The target is prolyl aminopeptidase from Bacillales, possibly just one domain of it.

Target sequence: MWTQQIINTKRGTFEIFTKGNGEPLCITHHYSQFNETGDYFANVFTATHRVFLINLRNAGNSAKANSEKELSMIETVHDLEAIREALHLPIWHFAGHSTGGMLGLLYAITYPNSLQSLALAGAAASNYTETPFCIYHPTHPQFHYMQKLIEN

Starting binder, a 90-residue minibinder: MLKRLLNFTRFLKKALRKIWDFLMEIEEQYDEDWMLVITREPNGLRVELELGDRSFRWFITPSPDDDDDDDDLSFTFFDDDGDPPPDLFN

Predicted complex (target, then binder):
């Protein structure tokens, strides 16, 4: 099971779930609320990384938004950076799919020295919600290839 | 040392913005699942793309010239045959 913790940052409190050992790796995506059962995408990375599965603002027991501006992608990137700093991690990896993939790329553009690598998976926006048949679903034949690339 | 770090940071942002534009073109032009892995290296970025059944790999570095042009990125392919990436980079 994933270990729950609440961390205090300069931008508010955020609920995270951790599992695995190794280099730190951040996983999150919009419209999801994680708990101790984890996430099918994130489970792949726990064999080789110490994974931080993050509930974003307004999700789970994380801080609430005071305005819609605080839910924008750029403000979310700033929240993630504040989380990295509060965890005392000089650098980490990011993996994401769906809206999490675009968030990860924006994070890398905004704070390029905070990320060692990105693993992004996606489908055309039209097929975003059909998770069991997507390349980033655990049963998809190519999903394990992504894990292998991250491992080096 | 500080000036080199700032220049490399500017290179990273420039390269990542070009990768962003590349992904937008992939989603616009292709109706296939994709996976992209970007790894920071001391002198550049390693980029690995799965697009449908196809795999592409390349390395992006700052231009060796002193020119600070935004399009001044160098690409090196890692494939055994040197196969070019999709024509989406221009």
């Amino acid at each position: 099971m994933w270990t729950q913790q609440i961390i205090n940052t300069k931008r508010g409190t955020f609920e995270i779930f951790t599992k695995g050992n190794g280099e730190p790796l951040c996983i999150t995506h919009h419209y999801s609320q994680f708990n101790e059962t984890g996430d099918y995408f994130a489970n792949v990375f726990t064999a080789t990384h110490r994974v931080f599965l993050i509930n974003l603002r307004n999700a789970g027991n994380s801080a609430k938004a005071n305005s819609e501006k605080e839910l924008s992608m750029i403000e979310t990137v700033h929240d993630l950076e504040a989380i990295r700093e509060a965890l005392h991690l000089p650098i980490w990896h990011f993996a994401g799919h769906s809206t999490g993939g675009m968030l990860g790329l924006l994070y890398a553009i905004t704070y390029p020295n905070s990320l060692q690598s990105l693993a992004l998976a996606g489908a055309a926006a039209s097929n975003y919600t059909e998770t069991p048949f997507c390349i980033y679903h655990p049963t998809h034949p190519q999903f394990h290839y992504m894990q292998k690339l991250i491992e080096n | 040392m500080l000036k080199r770090l700032l220049n490399f940071t500017r290179f990273l942002k420039k390269a990542l913005r070009k990768i962003w534009d590349f992904l937008m073109e992939i989603e616009e032009q292709y109706d296939e699942d994709w996976m992209l892995v970007i790894t920071r290296e001391p002198n550049g970025l390693r980029v690995e793309l799965e697009l449908g059944d196809r795999s592409f790999r390349w390395f992006i570095t700052p231009s060796p010239d002193d020119d600070d042009d935004d399009d001044d990125l160098s690409f090196t392919f890692f494939d055994d045959d040197g196969d070019p990436p999709p024509d989406l980079f221009n």

All structures here, and every verdict on whether binding rose, fell or held, were computed rather than measured.

## Candidate 1: R57E

Introducing R57E into the binder's third strand was predicted to leave binding intact. Arginine had only grazed the target's Y145 and L149, and glutamate made no lasting contact, so the charge reversal probably had little to disturb. The starting design stayed.

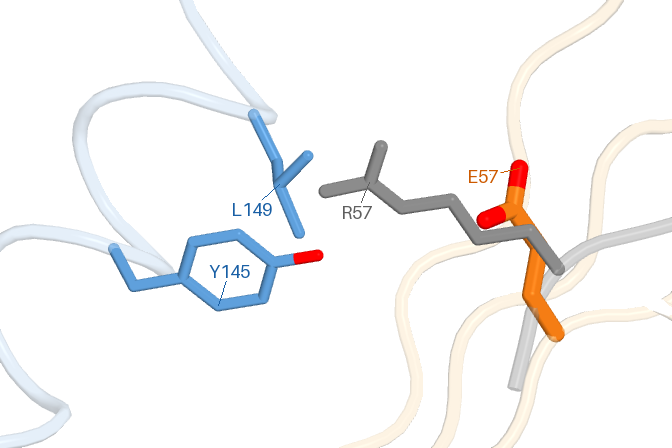
R57E near the target's Y145 and L149, with the old side chain gray, the new one orange and target residues blue. In every panel, a dashed line is a polar contact in that particular model; some don't hold up in repeat predictions, and the text doesn't count them.

## Candidate 2: L16A, E27K, D31E, R40E

These swaps likely made a far poorer binder, and no reliable pose emerged. In the first helix, L16 had rested against the target's A108 and I109, while R40, in the first strand, had hydrogen-bonded to its P112, N113 and Q116. Shrinking one and reversing the other's charge may have hurt, but neither was tested alone.

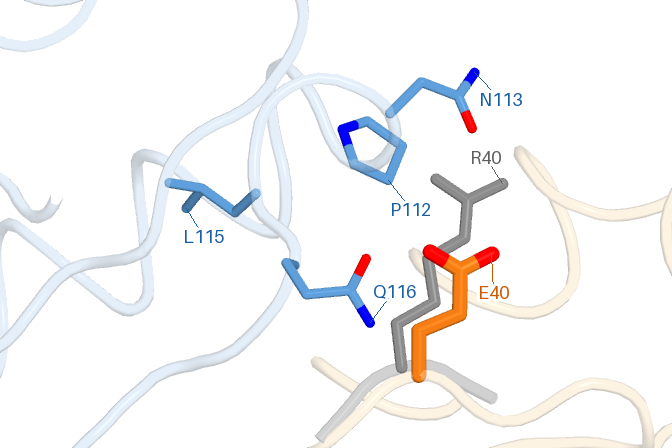
R40E overlaid on the earlier pose, beside the target's P112, N113, L115 and Q116.

## Candidate 3: R17V, D31V, M35W, I38H

The predicted effect of this set was unfavorable. W35 reached the target's F41, F45 and A119 through A121, far more than methionine had. However, V17 largely lost arginine's hold on the target's I109, and H38 put a polar ring against its hydrophobic L118. Extra contact did not rescue the combination.

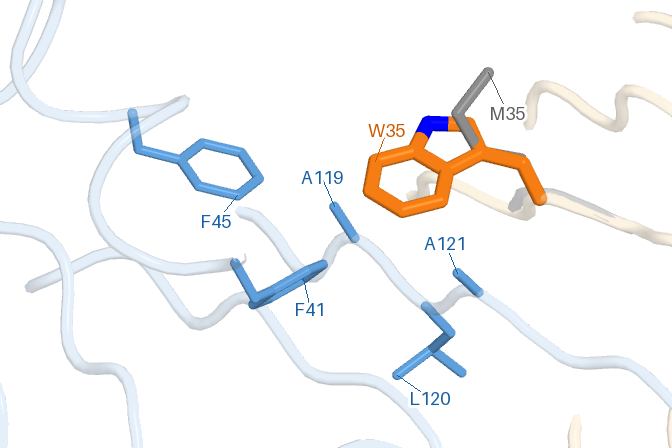
M35W with the old binder overlaid on the new pose, among the target's F41, F45, A119, L120 and A121.

## Candidate 4: T9S

Next came T9S in the first helix, which diminished predicted binding. Threonine's hydrogen bond to the target's N113 vanished and the binder shifted. Serine also has a hydroxyl, so threonine's extra methyl may have helped orient the bond.

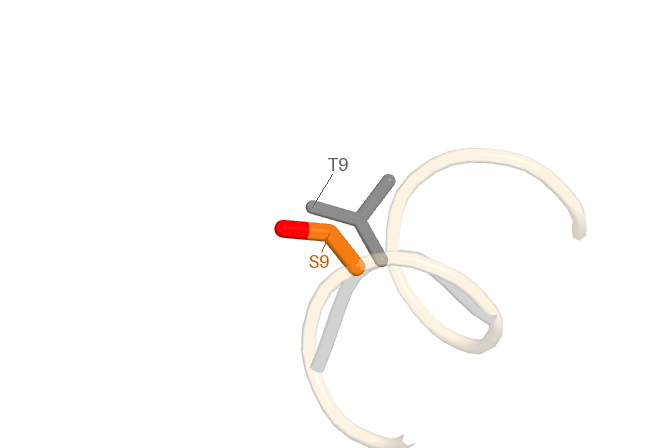
T9S with the old binder overlaid on the new pose, and no target residue close enough to draw.

## Candidate 5: E32V

With E32V in place, predicted binding stayed level. Neither side chain at this loop position held on to the target, which probably explains the indifference. The swap was not kept.

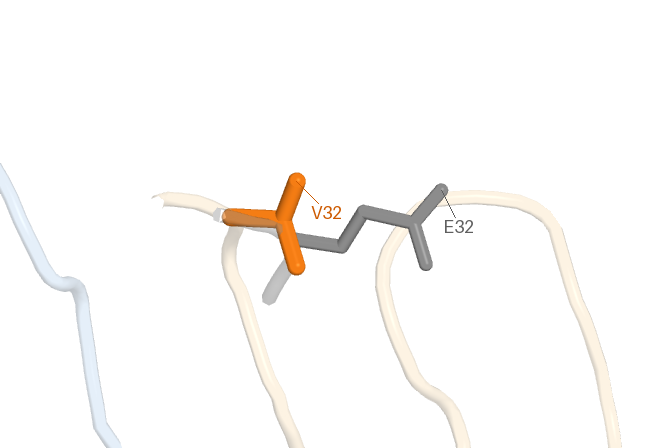
E32V, with no target residue close enough to draw.

## Candidate 6: W20V

Following W20V, the modelled complex was about equally stable. Tryptophan had covered the target's helical M102, L105, L106 and I109, whereas the much smaller valine met its I150 in a shifted pose. New contacts from binder residues K13 and L23 may have compensated. The starting design remained the best design so far.

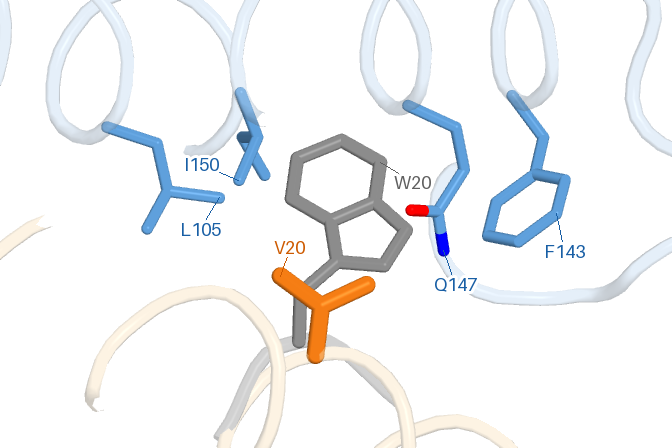
W20V with the old binder overlaid on the new pose, near the target's L105, F143, Q147 and I150.

## Candidate 7: E32Y, V37I, I38Q, R46G

Introducing these swaps was predicted to lower binding sharply. The pose moved, and I37 lost valine's packing against the target's A119. Q38 kept its backbone hydrogen bond to the target's L118 but set a polar amide against that leucine. R46G made no contact, though glycine could have loosened the binder's second strand.

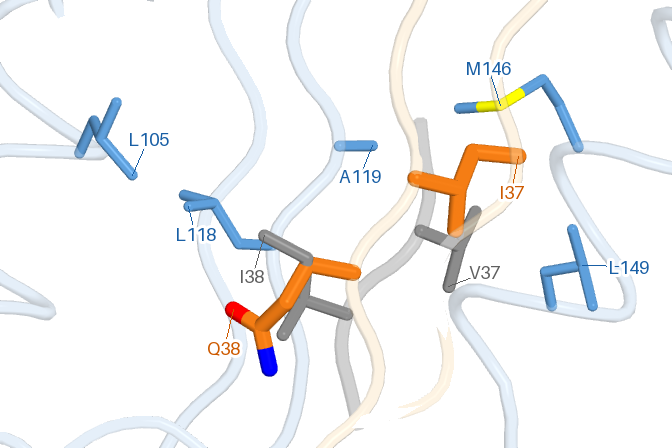
I38Q and V37I with the target's L105, L118, A119, M146 and L149.

## Candidate 8: L12A, L16M, I38V, E50I

This candidate was likely on par with the best design so far, and was not kept. A12 still met the target's P112, and M16 its A108 and I109. V38 gave up side-chain packing on the target's L118, while I50 gained a largely hydrophobic patch including its I135, Y145, M146 and L149. Gains and losses may have cancelled.

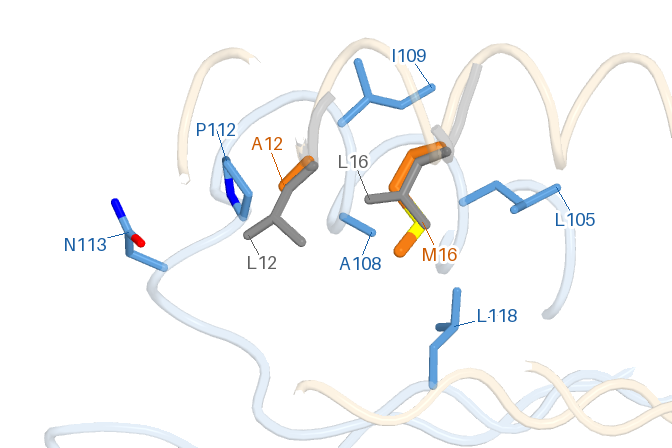
L16M and L12A with the target's L105, A108, I109, P112, N113 and L118.

## Candidate 9: T9N, L16W, E32W, R57M

The computed effect of these swaps was unfavorable. N9 preserved the hydrogen bond to the target's N113, and W16 extended to its L105 and L118. But the binder shifted and its I38 stopped packing against that same L118. Tryptophan may have crowded the site, though the other swaps could share the blame.

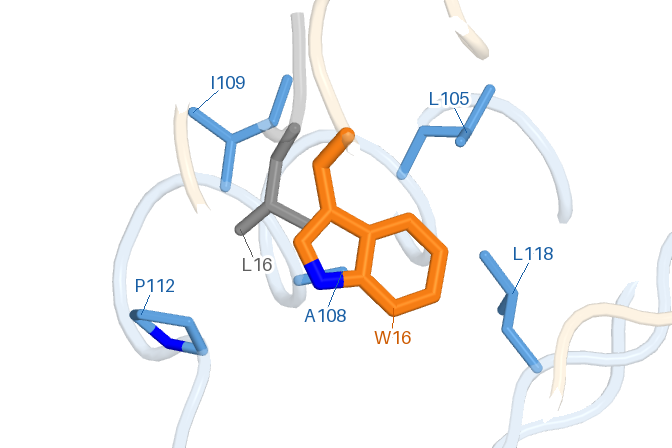
L16W among the target's L105, A108, I109, P112 and L118.

## Candidate 10: R46I

R46I, in the second strand, left predicted binding essentially unaffected and was not kept. Neither residue engaged the target steadily, so exchanging a charge for a hydrophobic group apparently offered little.

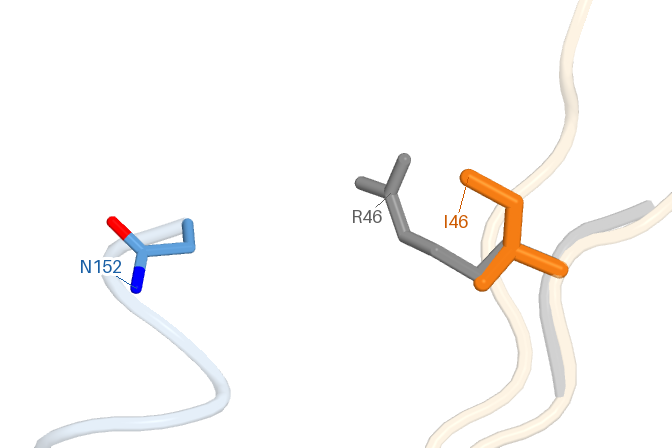
R46I near the target's N152.

## Candidate 11: E50D

With E50D in place, computed binding held level despite a shift in pose. Glutamate had merely brushed the target's Q142, so the shorter aspartate had little to lose. Again the starting design stayed.

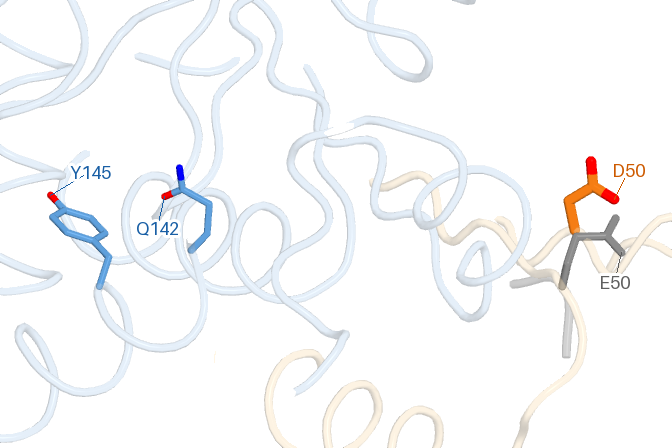
E50D near the target's Q142 and Y145.

## Candidate 12: L16F, E27D, L36Y, I38K

Following these swaps, the modelled complex was far less stable and the pose moved. F16 kept leucine's contacts, Y36 added packing on the target's L120, and the backbone hydrogen bonds at binder positions 36 and 38 survived. The contacts explain little, although K38's charge beside the target's L118 is a plausible cost.

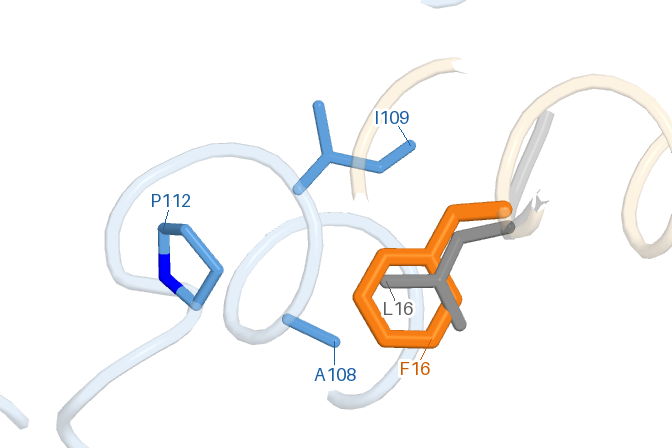
L16F with the old binder overlaid on the new pose, beside the target's A108, I109 and P112.

## Candidate 13: K13P, W34F, E50H, D53G

Introducing this set was predicted to lower binding. P13 lost lysine's contact with the target's P112, and proline tends to disrupt helices. The smaller ring of F34 kept the target's G122 but lost its L120 and A121. Either change might have outweighed H50's new contact with the target's L149.

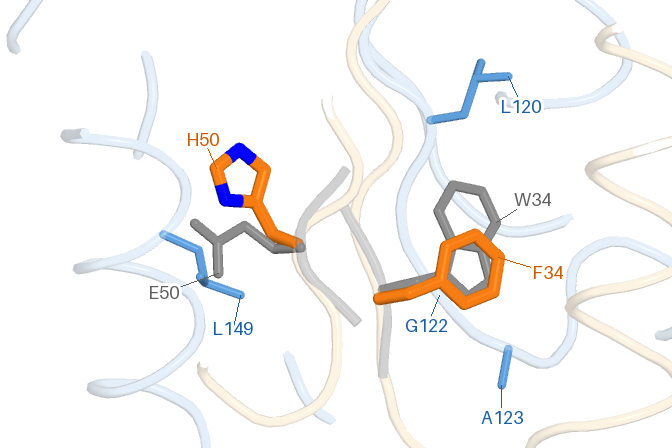
W34F and E50H with the old binder overlaid on the new pose, near the target's L120, G122, A123 and L149.

## Candidate 14: E27M

E27M, in the first helix, likely made a better binder, and it became the best design so far. Glutamate had skimmed the target's A123, and methionine made no steady contact. Instead, the binder's D31 gained hydrogen bonds to the target's A125 and S126. The benefit seemed indirect, perhaps because removing a nearby negative charge let the D31 loop settle.

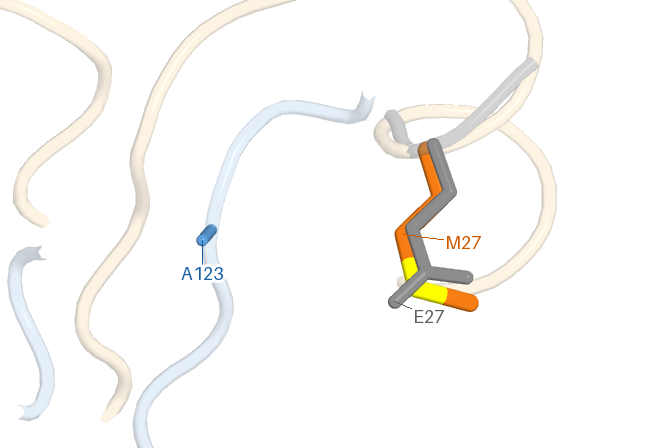
E27M near the target's A123.

## Candidate 15: W20Y

The predicted effect of W20Y on the E27M design was neutral. Tyrosine lost the target's L106 but still covered its M102, L105 and I109, so a smaller aromatic ring apparently sufficed. The swap was not adopted here.

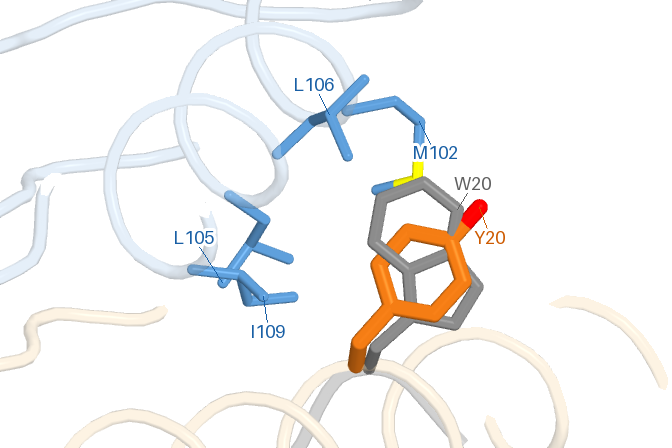
W20Y against the target's M102, L105, L106 and I109.

## Candidate 16: K13G, W34N, V37I, T39Y

These swaps greatly diminished predicted binding and left no trustworthy pose. W34N removed the large ring that had lain across the target's L120, A121 and G122. K13G removed the side chain touching its P112 and may have weakened the binder's helix. No single cause was isolated.

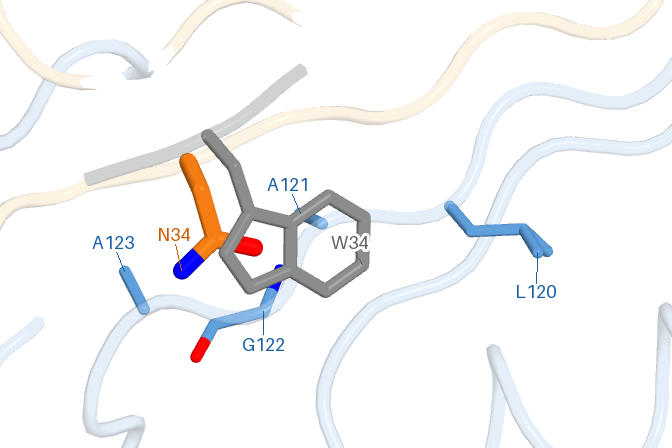
W34N with the target's L120, A121, G122 and A123.

## Candidate 17: R17E, D31E, D33Q, L36E

With these swaps in place, predicted binding fell steeply and the binder shifted. E31 lost aspartate's hydrogen bonds to the target's A125 and S126, and Q33 lost those to its A124 and N127. The longer side chains may have fitted poorly, while E36 placed a charge in the strand paired with the target's L120.

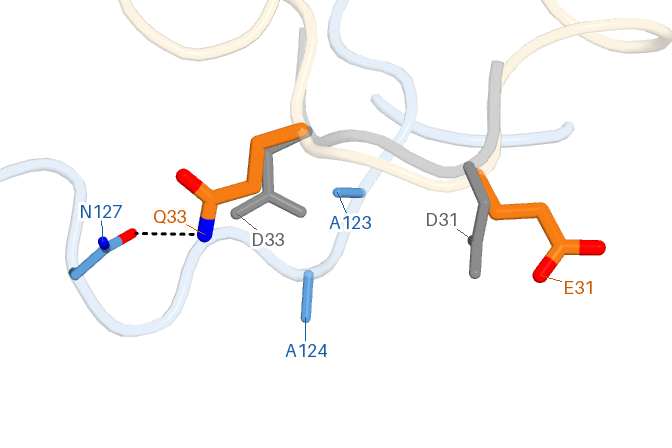
D33Q and D31E with the old binder overlaid on the new pose, near the target's A123, A124 and N127.

## Candidate 18: L16F, W20Y, T39R, R40V

Following these swaps, the modelled complex was more stable, and all were kept. F16 added the target's P112 and L118 to its A108 and I109, while Y20 covered its M102, L105 and I109. R39 only grazed the target. V40 lost arginine's hydrogen bond to the target's N113 but kept backbone pairing with its Q116. Fuller packing by F16 is a plausible contributor, but it was never isolated and had also appeared in the much poorer candidate 12.

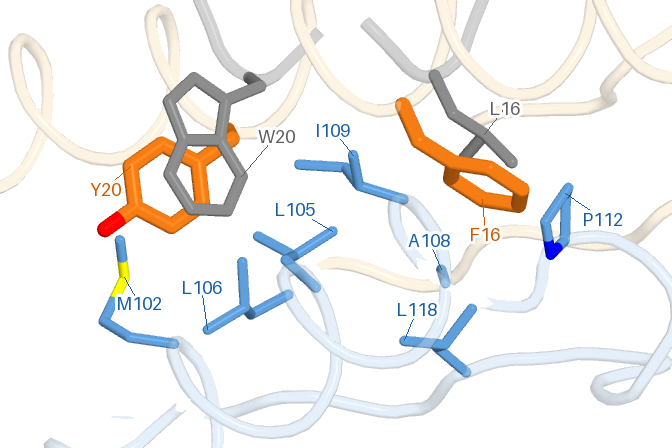
W20Y and L16F against the target's M102, L105, L106, A108, I109, P112 and L118.

## What this target wants

The overall best was candidate 18, carrying L16F, W20Y, E27M, T39R and R40V. It had a confidently modelled interface and was predicted to bind far better than the start.

Final sequence: MLKRLLNFTRFLKKAFRKIYDFLMEIMEQYDEDWMLVIRVEPNGLRVELELGDRSFRWFITPSPDDDDDDDDLSFTFFDDDGDPPPDLFN

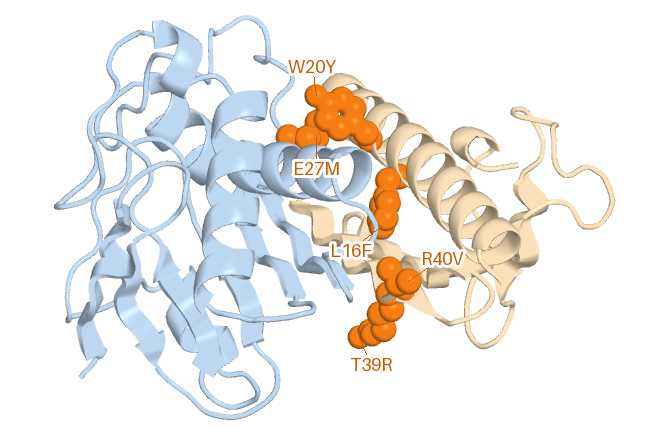
The final complex, with the target pale blue, the binder pale orange and side chains that differ from the start as orange spheres.

The predictions favor a binder helix that covers the target's hydrophobic surface from M102 to P112. Phenylalanine at binder position 16 and tyrosine or tryptophan at 20 suited it, supported by L12, K13, R17, L23 and M24, although valine at 20 was tolerated in another pose. Threonine at 9, bonding to the target's N113, beat serine. Methionine beat glutamate at 27, though the accompanying D31 hydrogen bonds were not evident in the final interface.

They also favor a strand whose positions 34, 36, 38 and 40 pair backbone to backbone with the target's G122, L120, L118 and Q116. The best design had tryptophan at 34 and aliphatic side chains at 36, 37, 38 and 40.

Polar or charged residues at 36 or 38, smaller ones at 34, proline or glycine at 13, and replacements for D31 or D33 appeared only in poorer candidates. They look worth avoiding, though each came with other swaps. Single swaps at the peripheral positions 32, 46, 50 and 57 made little predicted difference.